Substitutions in a minibinder against an alphaproteobacterial thioredoxin family protein

Target, a thioredoxin family protein from Alphaproteobacteria: MTRVVKFLLFFLSSVGMTNTALAERAVVGDAAPAFTGTDADGKPHNLAAYRGKTVVLEWTNHDCPFVGKHYDSGNMQKLQRRAVKDGVVWLSIVSSAPGTQGHVSPDEAKEISASDKAAHTAKILDPSGKIGRLYGATTTPHMYIIKPNGKLAYAGAIDSEPGWDESEIAGATNYVTMALKAVKAGKAPNPSSTRPYGCSVKYD

Starting design: MKKKLDYKDRRKILFLFMKEYPGIDSDKLSEKLIKAGKSKKPVSFSLDFDDYKQDFYLNWENGDEIEFEFNGKKYYIER

Computed backbone of the complex, before any changes:
Amino acid sequence: MTRVVKFLLFFLSSVGMTNTALAERAVVGDAAPAFTGTDADGKPHNLAAYRGKTVVLEWTNHDCPFVGKHYDSGNMQKLQRRAVKDGVVWLSIVSSAPGTQGHVSPDEAKEISASDKAAHTAKILDPSGKIGRLYGATTTPHMYIIKPNGKLAYAGAIDSEPGWDESEIAGATNYVTMALKAVKAGKAPNPSSTRPYGCSVKYD
Amino acid sequence: MKKKLDYKDRRKILFLFMKEYPGIDSDKLSEKLIKAGKSKKPVSFSLDFDDYKQDFYLNWENGDEIEFEFNGKKYYIER
């Protein structure tokens, strides 16, 4: 009576799949991917520590004309001031790799924020692109709104006008304002996802 | 006091370029402006865009304005 030796299939692929979670992108309706980012003063910012508050993530590049559209007009600063006044945490994120457009040292980041009169809570420096890739950020600007419960409510463009001209801002639907209003009211933003526009994020 | 060509200057130059060439990716010009902006003297350079070569001239020695030339046109940008 020949006993068939049962094959031992080690499915170690599940361990590899947990490691591939680092490539996971932000999905509206799901928990926003966890991260800790370091600001220009060397202070860590852990996303989970902001539970109970709405969080805005803004991907940025100070040399990008589409970013300039919103900062030169004052539109971005107005959004930041209103959001922060309402208790929203606003994190501006720079994922430009060293030697590329938009890359900054900590001192340069502080100088640019002061020169722009930016009203963000903090500017996160992500030169490895780890946070940017985790979220699937593709353009500057690219906007994410995270609810107090940590779920992602909105991902996409800042507004409905994908051009670079400031004159288009007044006639645009501002998706960040819309999403923040919806979240404050306990409602889903509509739209909850849009195609972002701007310069490509300068990953290595 | 002479200044480097800063990011606000570069955004104004890029705005003029994109206005003349809507839909052309300005990244090549942006990278060149960052490098050229370290010079205190007038600069000339050429960039290749798919099917053509575009010449550029920049001068900010005055300190109050930027002279910018491309496509046979001159622009004066107040700093």

All structures and binding effects described here were predicted by computer, and none was measured.

The first variant had serine in place of Tyr7, in the binder's first helix. The tyrosine had rested against the target's His62, Ile112, Ser115 and Asp116, hydrogen bonding to the last two. Predicted affinity following the substitution turned out far lower, and the starting design was kept. Serine 7 could not be placed reliably at the interface. It retains a hydroxyl, but probably lacks the reach and broad surface that let tyrosine span this patch.

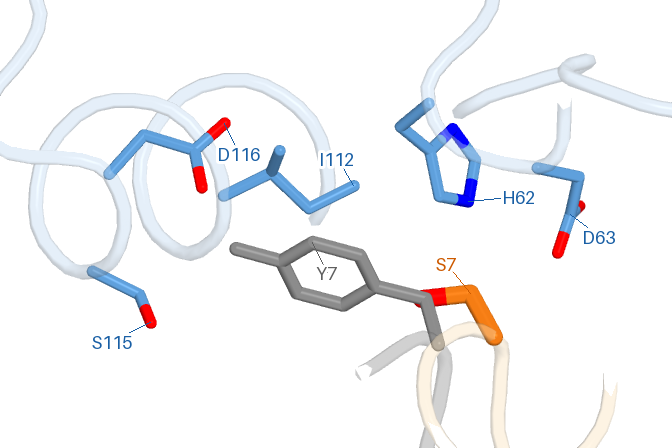
Serine in place of Tyr7 near the target's His62, Asp63, Ile112, Ser115 and Asp116, with the old side chain gray, the new one orange and target residues blue. The close-ups each come from a single predicted structure, whose polar contacts are dashed; the description keeps to bonds found in a majority of the models.

The next variant had serine in place of Phe15, a first-helix residue that had leaned on Trp164 in a target loop. Checked in silico, it looked like an upgrade and became the best design so far. Ser15 only grazed the target's Pro65 and Trp164. The binder's Lys19 left Trp164, while its Arg11 gained contact with the target's Cys64. Removing the bulky ring may have let the helix settle more comfortably against the target.

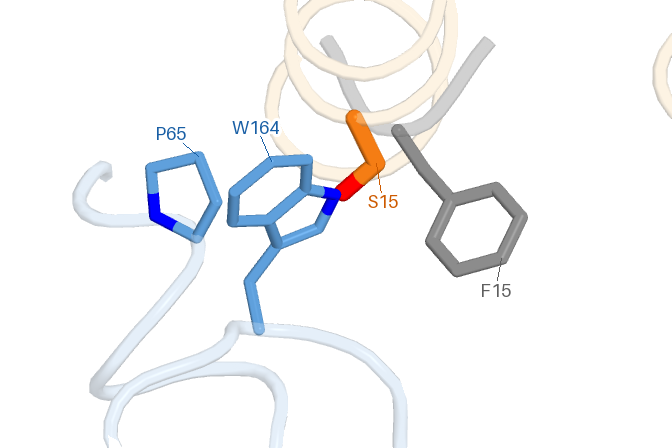
Serine in place of Phe15, with the target's Pro65 and Trp164.

Serine was then put in place of Gly37, in the binder's second helix, where glycine had made no lasting contact with the target. The modelled complex bound more tightly than that of the best design so far, so all later variants carried both Ser15 and Ser37. Ser37 also stayed clear of the target, leaving the gain unexplained by its own contacts. Replacing a flexible glycine may have steadied the helix. In this design, the binder's Ser15 hydrogen bonded to the target's Trp164 through both backbone and side chain.

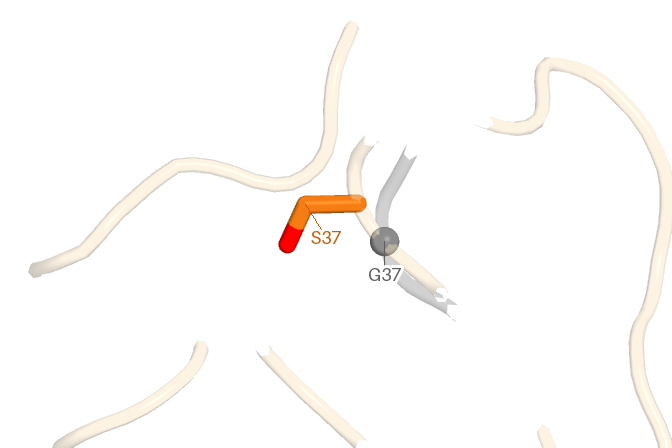
Serine in place of Gly37, with no target residue near enough to be drawn.

Threonine was tried in place of Leu14, which had sat against the target's Pro65 from the first helix. With this substitution, affinity was predicted to decrease, and leucine stayed. Thr14 still met Pro65, and the binder's Lys19 returned to the target's Trp164. A shorter, more polar side chain probably covered the nonpolar proline ring less well, and threonine is also less suited to a helix.

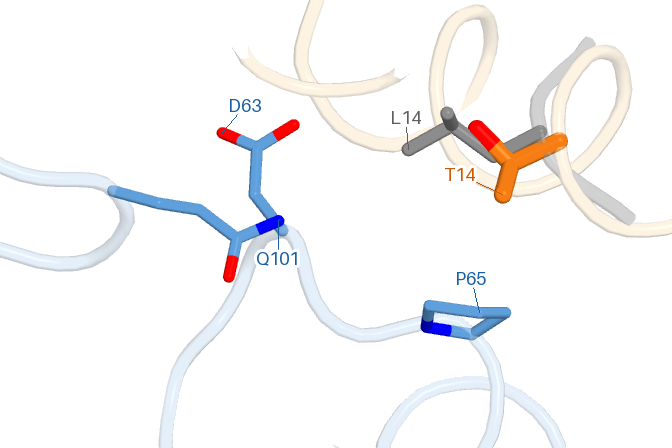
Threonine in place of Leu14, with the target's Asp63, Pro65 and Gln101.

Another variant had phenylalanine in place of Leu14, again opposite the target's Pro65. Given this substitution, it was expected to fall far short of the best design so far, and it was dropped. Phe14 kept the proline contact, and the binder's Ser30 came to rest against the target's Gln101. However, binder Arg11 lost target Cys64, and the backbone of binder Ser15 lost its hydrogen bond to Trp164. The larger, rigid ring may have nudged the helix out of position, suggesting that fit mattered here as well as nonpolar character.

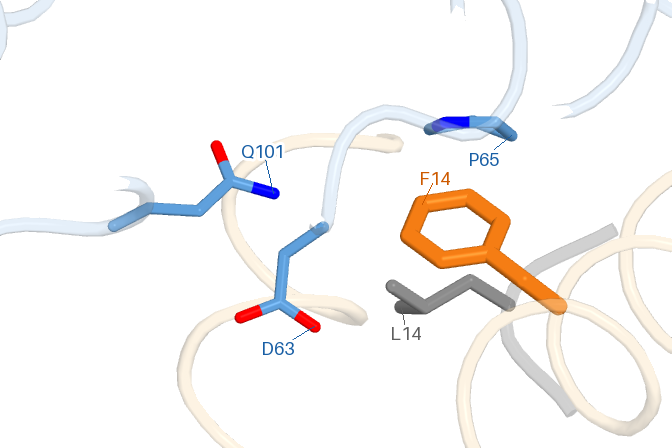
Phenylalanine in place of Leu14, with the target's Asp63, Pro65 and Gln101.

Tryptophan was put in place of Tyr7. In the best design so far, the tyrosine lay against the target's His62, Ile112, Ser115 and Asp116, with hydrogen bonds to the Ile112 backbone, Ser115 and Asp116. Computed affinity came out much lower, and the substitution was not kept. Trp7 touched only His62 and Ile112, without those hydrogen bonds, and the binder's Lys8 lost its bond to the Ser115 backbone. The wider ring system apparently could not reproduce tyrosine's fit or stand in for its hydroxyl.

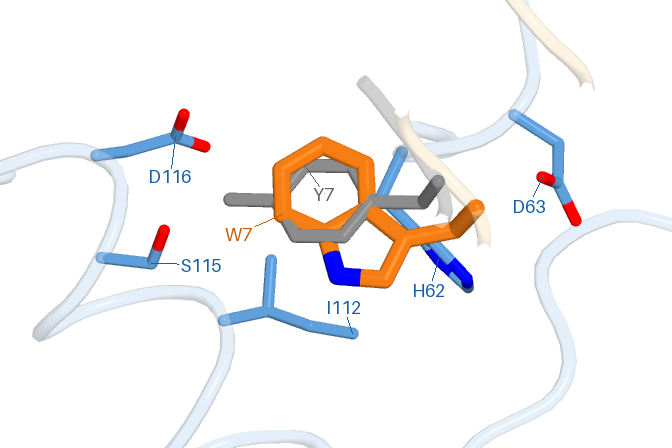
Tryptophan in place of Tyr7, with the target's His62, Asp63, Ile112, Ser115 and Asp116.

Next came asparagine in place of Arg11, in the first helix. The arginine had formed salt bridges with the target's Asp72 and Asp116, hydrogen bonded to the His62 backbone, and lain along Asp63, Cys64 and Gly68. In silico this looked like a downgrade, so arginine remained. Asn11 preserved only the bond to the His62 backbone. Being short and neutral, it presumably could neither reach the aspartates nor balance their charge.

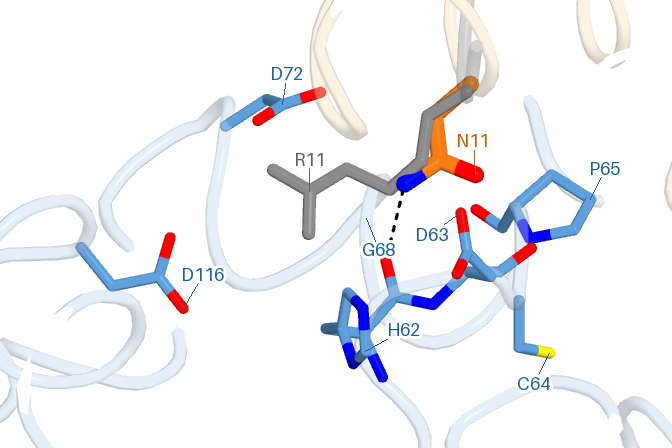
Asparagine in place of Arg11, with the target's His62, Asp63, Cys64, Pro65, Gly68, Asp72 and Asp116.

Alanine was tried in place of the neighboring Arg10, which had formed a salt bridge with Asp63 in a target loop. The resulting complex was predicted to bind far less tightly than that of the best design so far, which was retained. Ala10 made no sustained contact with the target. The contact between binder Arg11 and target Cys64 also disappeared, as did the backbone hydrogen bond from binder Ser15 to Trp164. The salt bridge may therefore have helped seat a longer stretch of the helix.

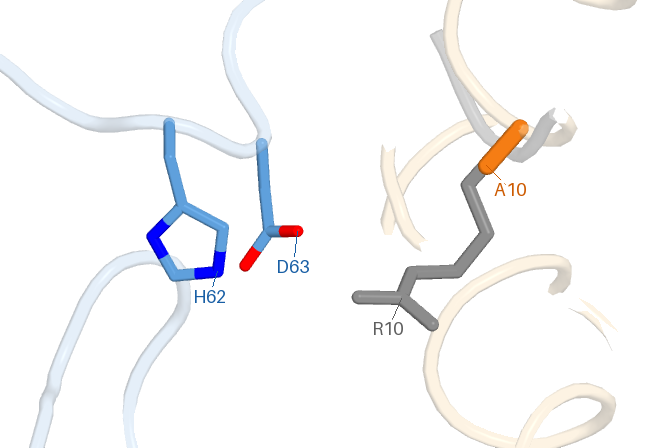
Alanine in place of Arg10, with the target's His62 and Asp63.

Phenylalanine in place of Tyr7 removed just the hydroxyl from the residue that had hydrogen bonded to the target's Ile112, Ser115 and Asp116. The prediction was that affinity would decrease, and tyrosine was kept. Phe7 still lay against His62, Ile112, Ser115 and Asp116, but formed no hydrogen bonds. On the binder, Lys8 lost its bond to the Ser115 side chain and Ser15 its backbone bond to Trp164, although Lys19 gained a salt bridge with the target's Asp165. The penalty was milder than with serine or tryptophan, suggesting that ring shape supplied part of tyrosine's value and the hydroxyl added more.

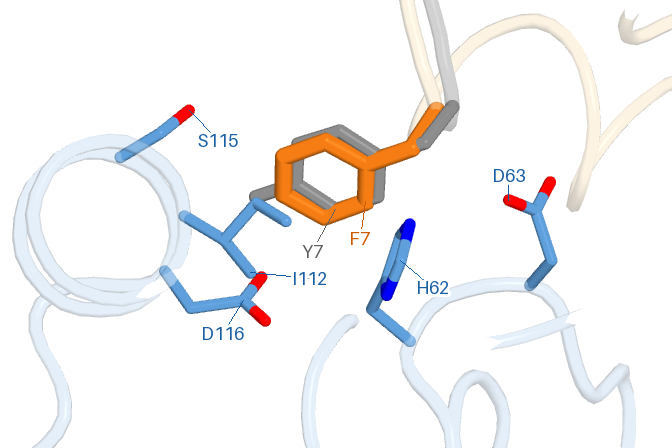
Phenylalanine in place of Tyr7, with the target's His62, Asp63, Ile112, Ser115 and Asp116.

The following variant had glutamine in place of Lys8, a first-helix residue that had hydrogen bonded to both backbone and side chain of the target's Ser115. It was expected to fall short of the best design so far in binding, and was set aside. Gln8 merely brushed Ser115 and Asp116. Glutamine can donate hydrogen bonds, but lysine's extra reach and positive charge probably suited this spot beside an aspartate better.

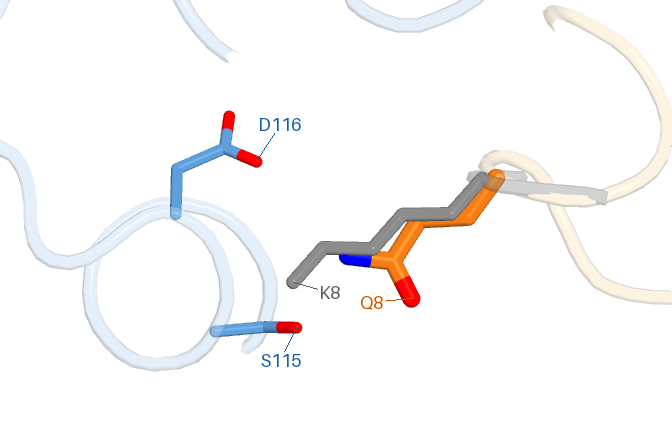
Glutamine in place of Lys8, with the target's Ser115 and Asp116.

Lysine was then put in place of Arg11, the residue that had bridged the target's Asp72 and Asp116 and bonded to the His62 backbone. Modelled affinity turned out far lower, and the variant was discarded. No dependable binding arrangement emerged, so positive charge alone seemed insufficient. Arginine's flat guanidinium group can donate hydrogen bonds in several directions, which may be what this site required. The contacts did not explain why lysine fared worse than asparagine.

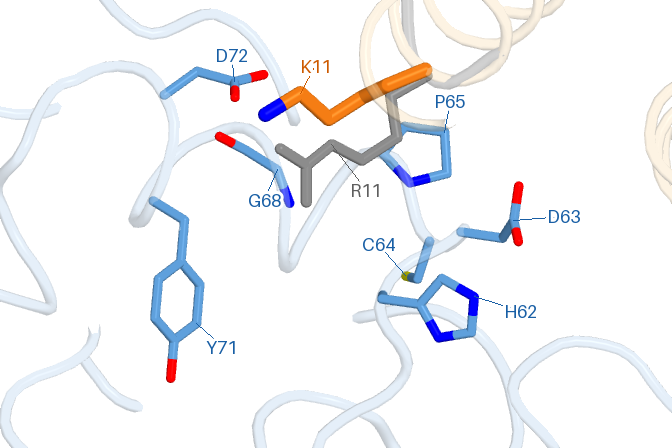
Lysine in place of Arg11, overlaid on the earlier design's pose, with the target's His62, Asp63, Cys64, Pro65, Gly68, Tyr71 and Asp72.

In the second helix, leucine was tried in place of Ile34, which had nestled against the target's Asp63 and Gln101. The computational check pointed to a large downgrade, and isoleucine stayed. Leu34 made only glancing contact with the target's Asp63 and Thr100. The two side chains are the same size, so isoleucine's branch near the backbone probably gave the closer fit against these loops.

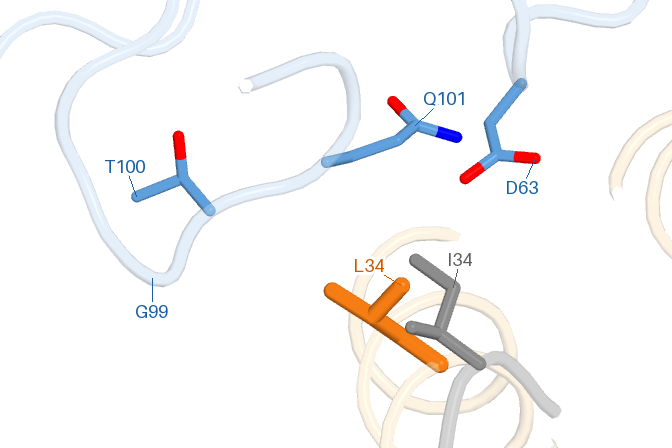
Leucine in place of Ile34, with the target's Asp63, Gly99, Thr100 and Gln101.

Glutamine was put in place of Arg10, the salt-bridge partner of the target's Asp63. This complex was computed to bind much less tightly than that of the best design so far, and arginine was retained. Gln10 hardly reached Asp63. Binder Arg11 lost its contacts with the target's Asp63 and Cys64, and binder Ser15 lost its backbone bond to Trp164, while Lys19 regained contact with that tryptophan. Together with the alanine result, this suggested that the site needed arginine's charge and reach, which a neutral polar group could not supply.

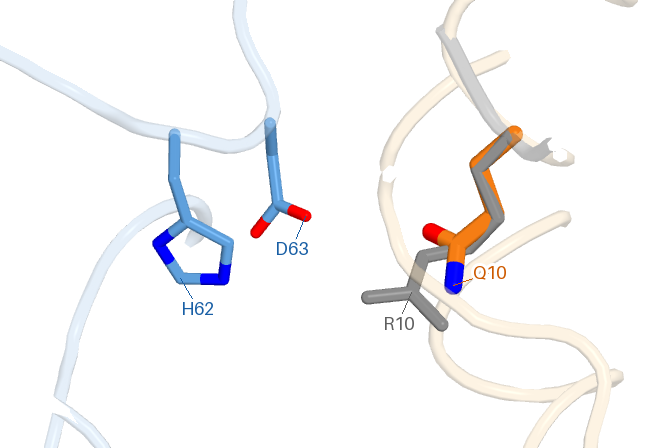
Glutamine in place of Arg10, with the target's His62 and Asp63.

Aspartate was tried in place of Ser15, which had hydrogen bonded to the target's Trp164 through backbone and side chain. With aspartate there, affinity was predicted to drop sharply, so serine was kept. Asp15 only skimmed Trp164. The binder's Lys19 moved against the tryptophan, and its Arg11 lost the target's Cys64. A carboxylate is costly to strip of water and was probably a poor neighbor for the aromatic ring. With phenylalanine also predicted to trail serine, the position seemed to prefer a small, neutral residue.

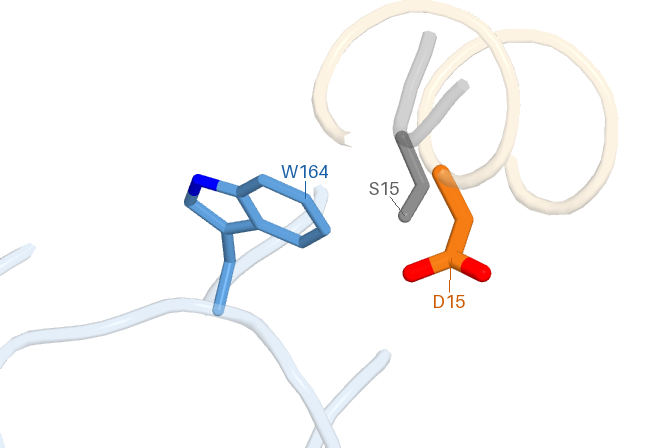
Aspartate in place of Ser15, with the target's Trp164.

Asparagine was put in place of Tyr7, whose contacts had stretched from the target's His62 to Ile112, Ser115 and Asp116. The variant was expected to bind far more weakly than the best design so far, and was not carried forward. Asn7 touched only His62, hydrogen bonding to its backbone. The binder's Lys8 lost its bonds to Ser115, and its Arg11 lost the salt bridge with Asp116. Tyrosine's ring may thus have held its neighbors against this target helix in a way a short polar side chain could not.

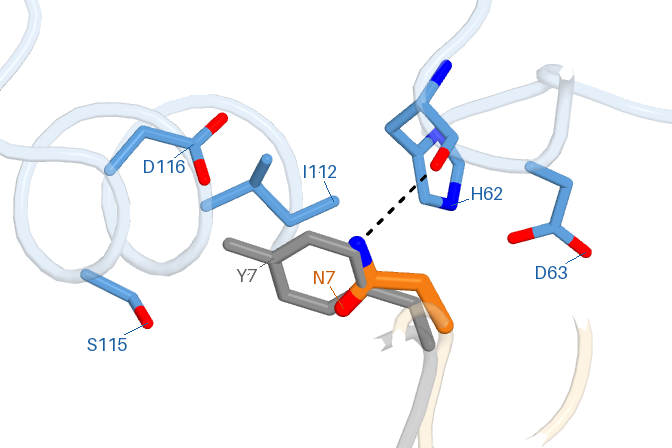
Asparagine in place of Tyr7, with the target's His62, Asp63, Ile112, Ser115 and Asp116.

The best design overall carried serine in place of both Phe15 and Gly37. It was predicted to bind far better than the starting design, with a confidently modelled interface.

Final design: MKKKLDYKDRRKILSLFMKEYPGIDSDKLSEKLIKASKSKKPVSFSLDFDDYKQDFYLNWENGDEIEFEFNGKKYYIER

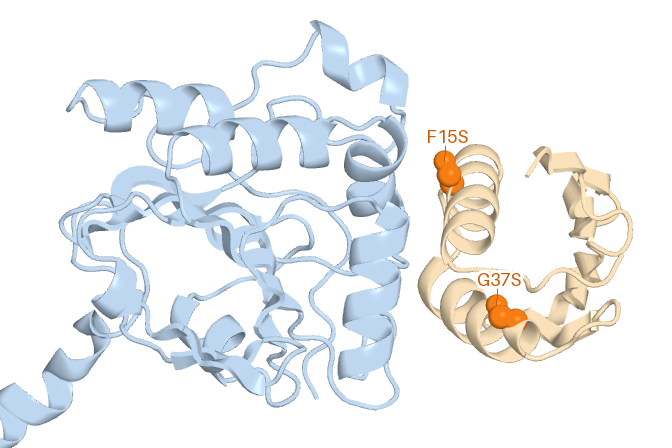
The whole final complex, with the target pale blue, the binder pale orange and the side chains that differ from the start as orange spheres.

Against this target, the predictions favored an interface carried mainly by the binder's first helix. Position 7 called for tyrosine, with its ring against the target's His62 and Ile112 and its hydroxyl near Ser115 and Asp116. The target's acidic surface was best met by arginine at binder position 10, facing Asp63, and at 11, facing Asp72 and Asp116. Lysine at binder position 8 suited the target's Ser115, leucine at 14 suited Pro65, and a small, neutral serine at 15 suited Trp164.

In the second helix, the predictions favored isoleucine at 34, against the target's Asp63 and Gln101, and serine over glycine at 37, away from the interface. The binder's Met18 also contacted the target's Pro65, Phe66 and Trp164, its Asp27 paired with Lys202, and its Ser30 bonded to Gln101, but these positions were never varied. The predictions argued against neutralizing binder positions 8, 10 or 11, putting a bulky ring at 14 or 15, making 14 small and polar, or placing a negative charge at 15. Even conservative exchanges, tyrosine to phenylalanine at 7, arginine to lysine at 11 and isoleucine to leucine at 34, lowered predicted binding.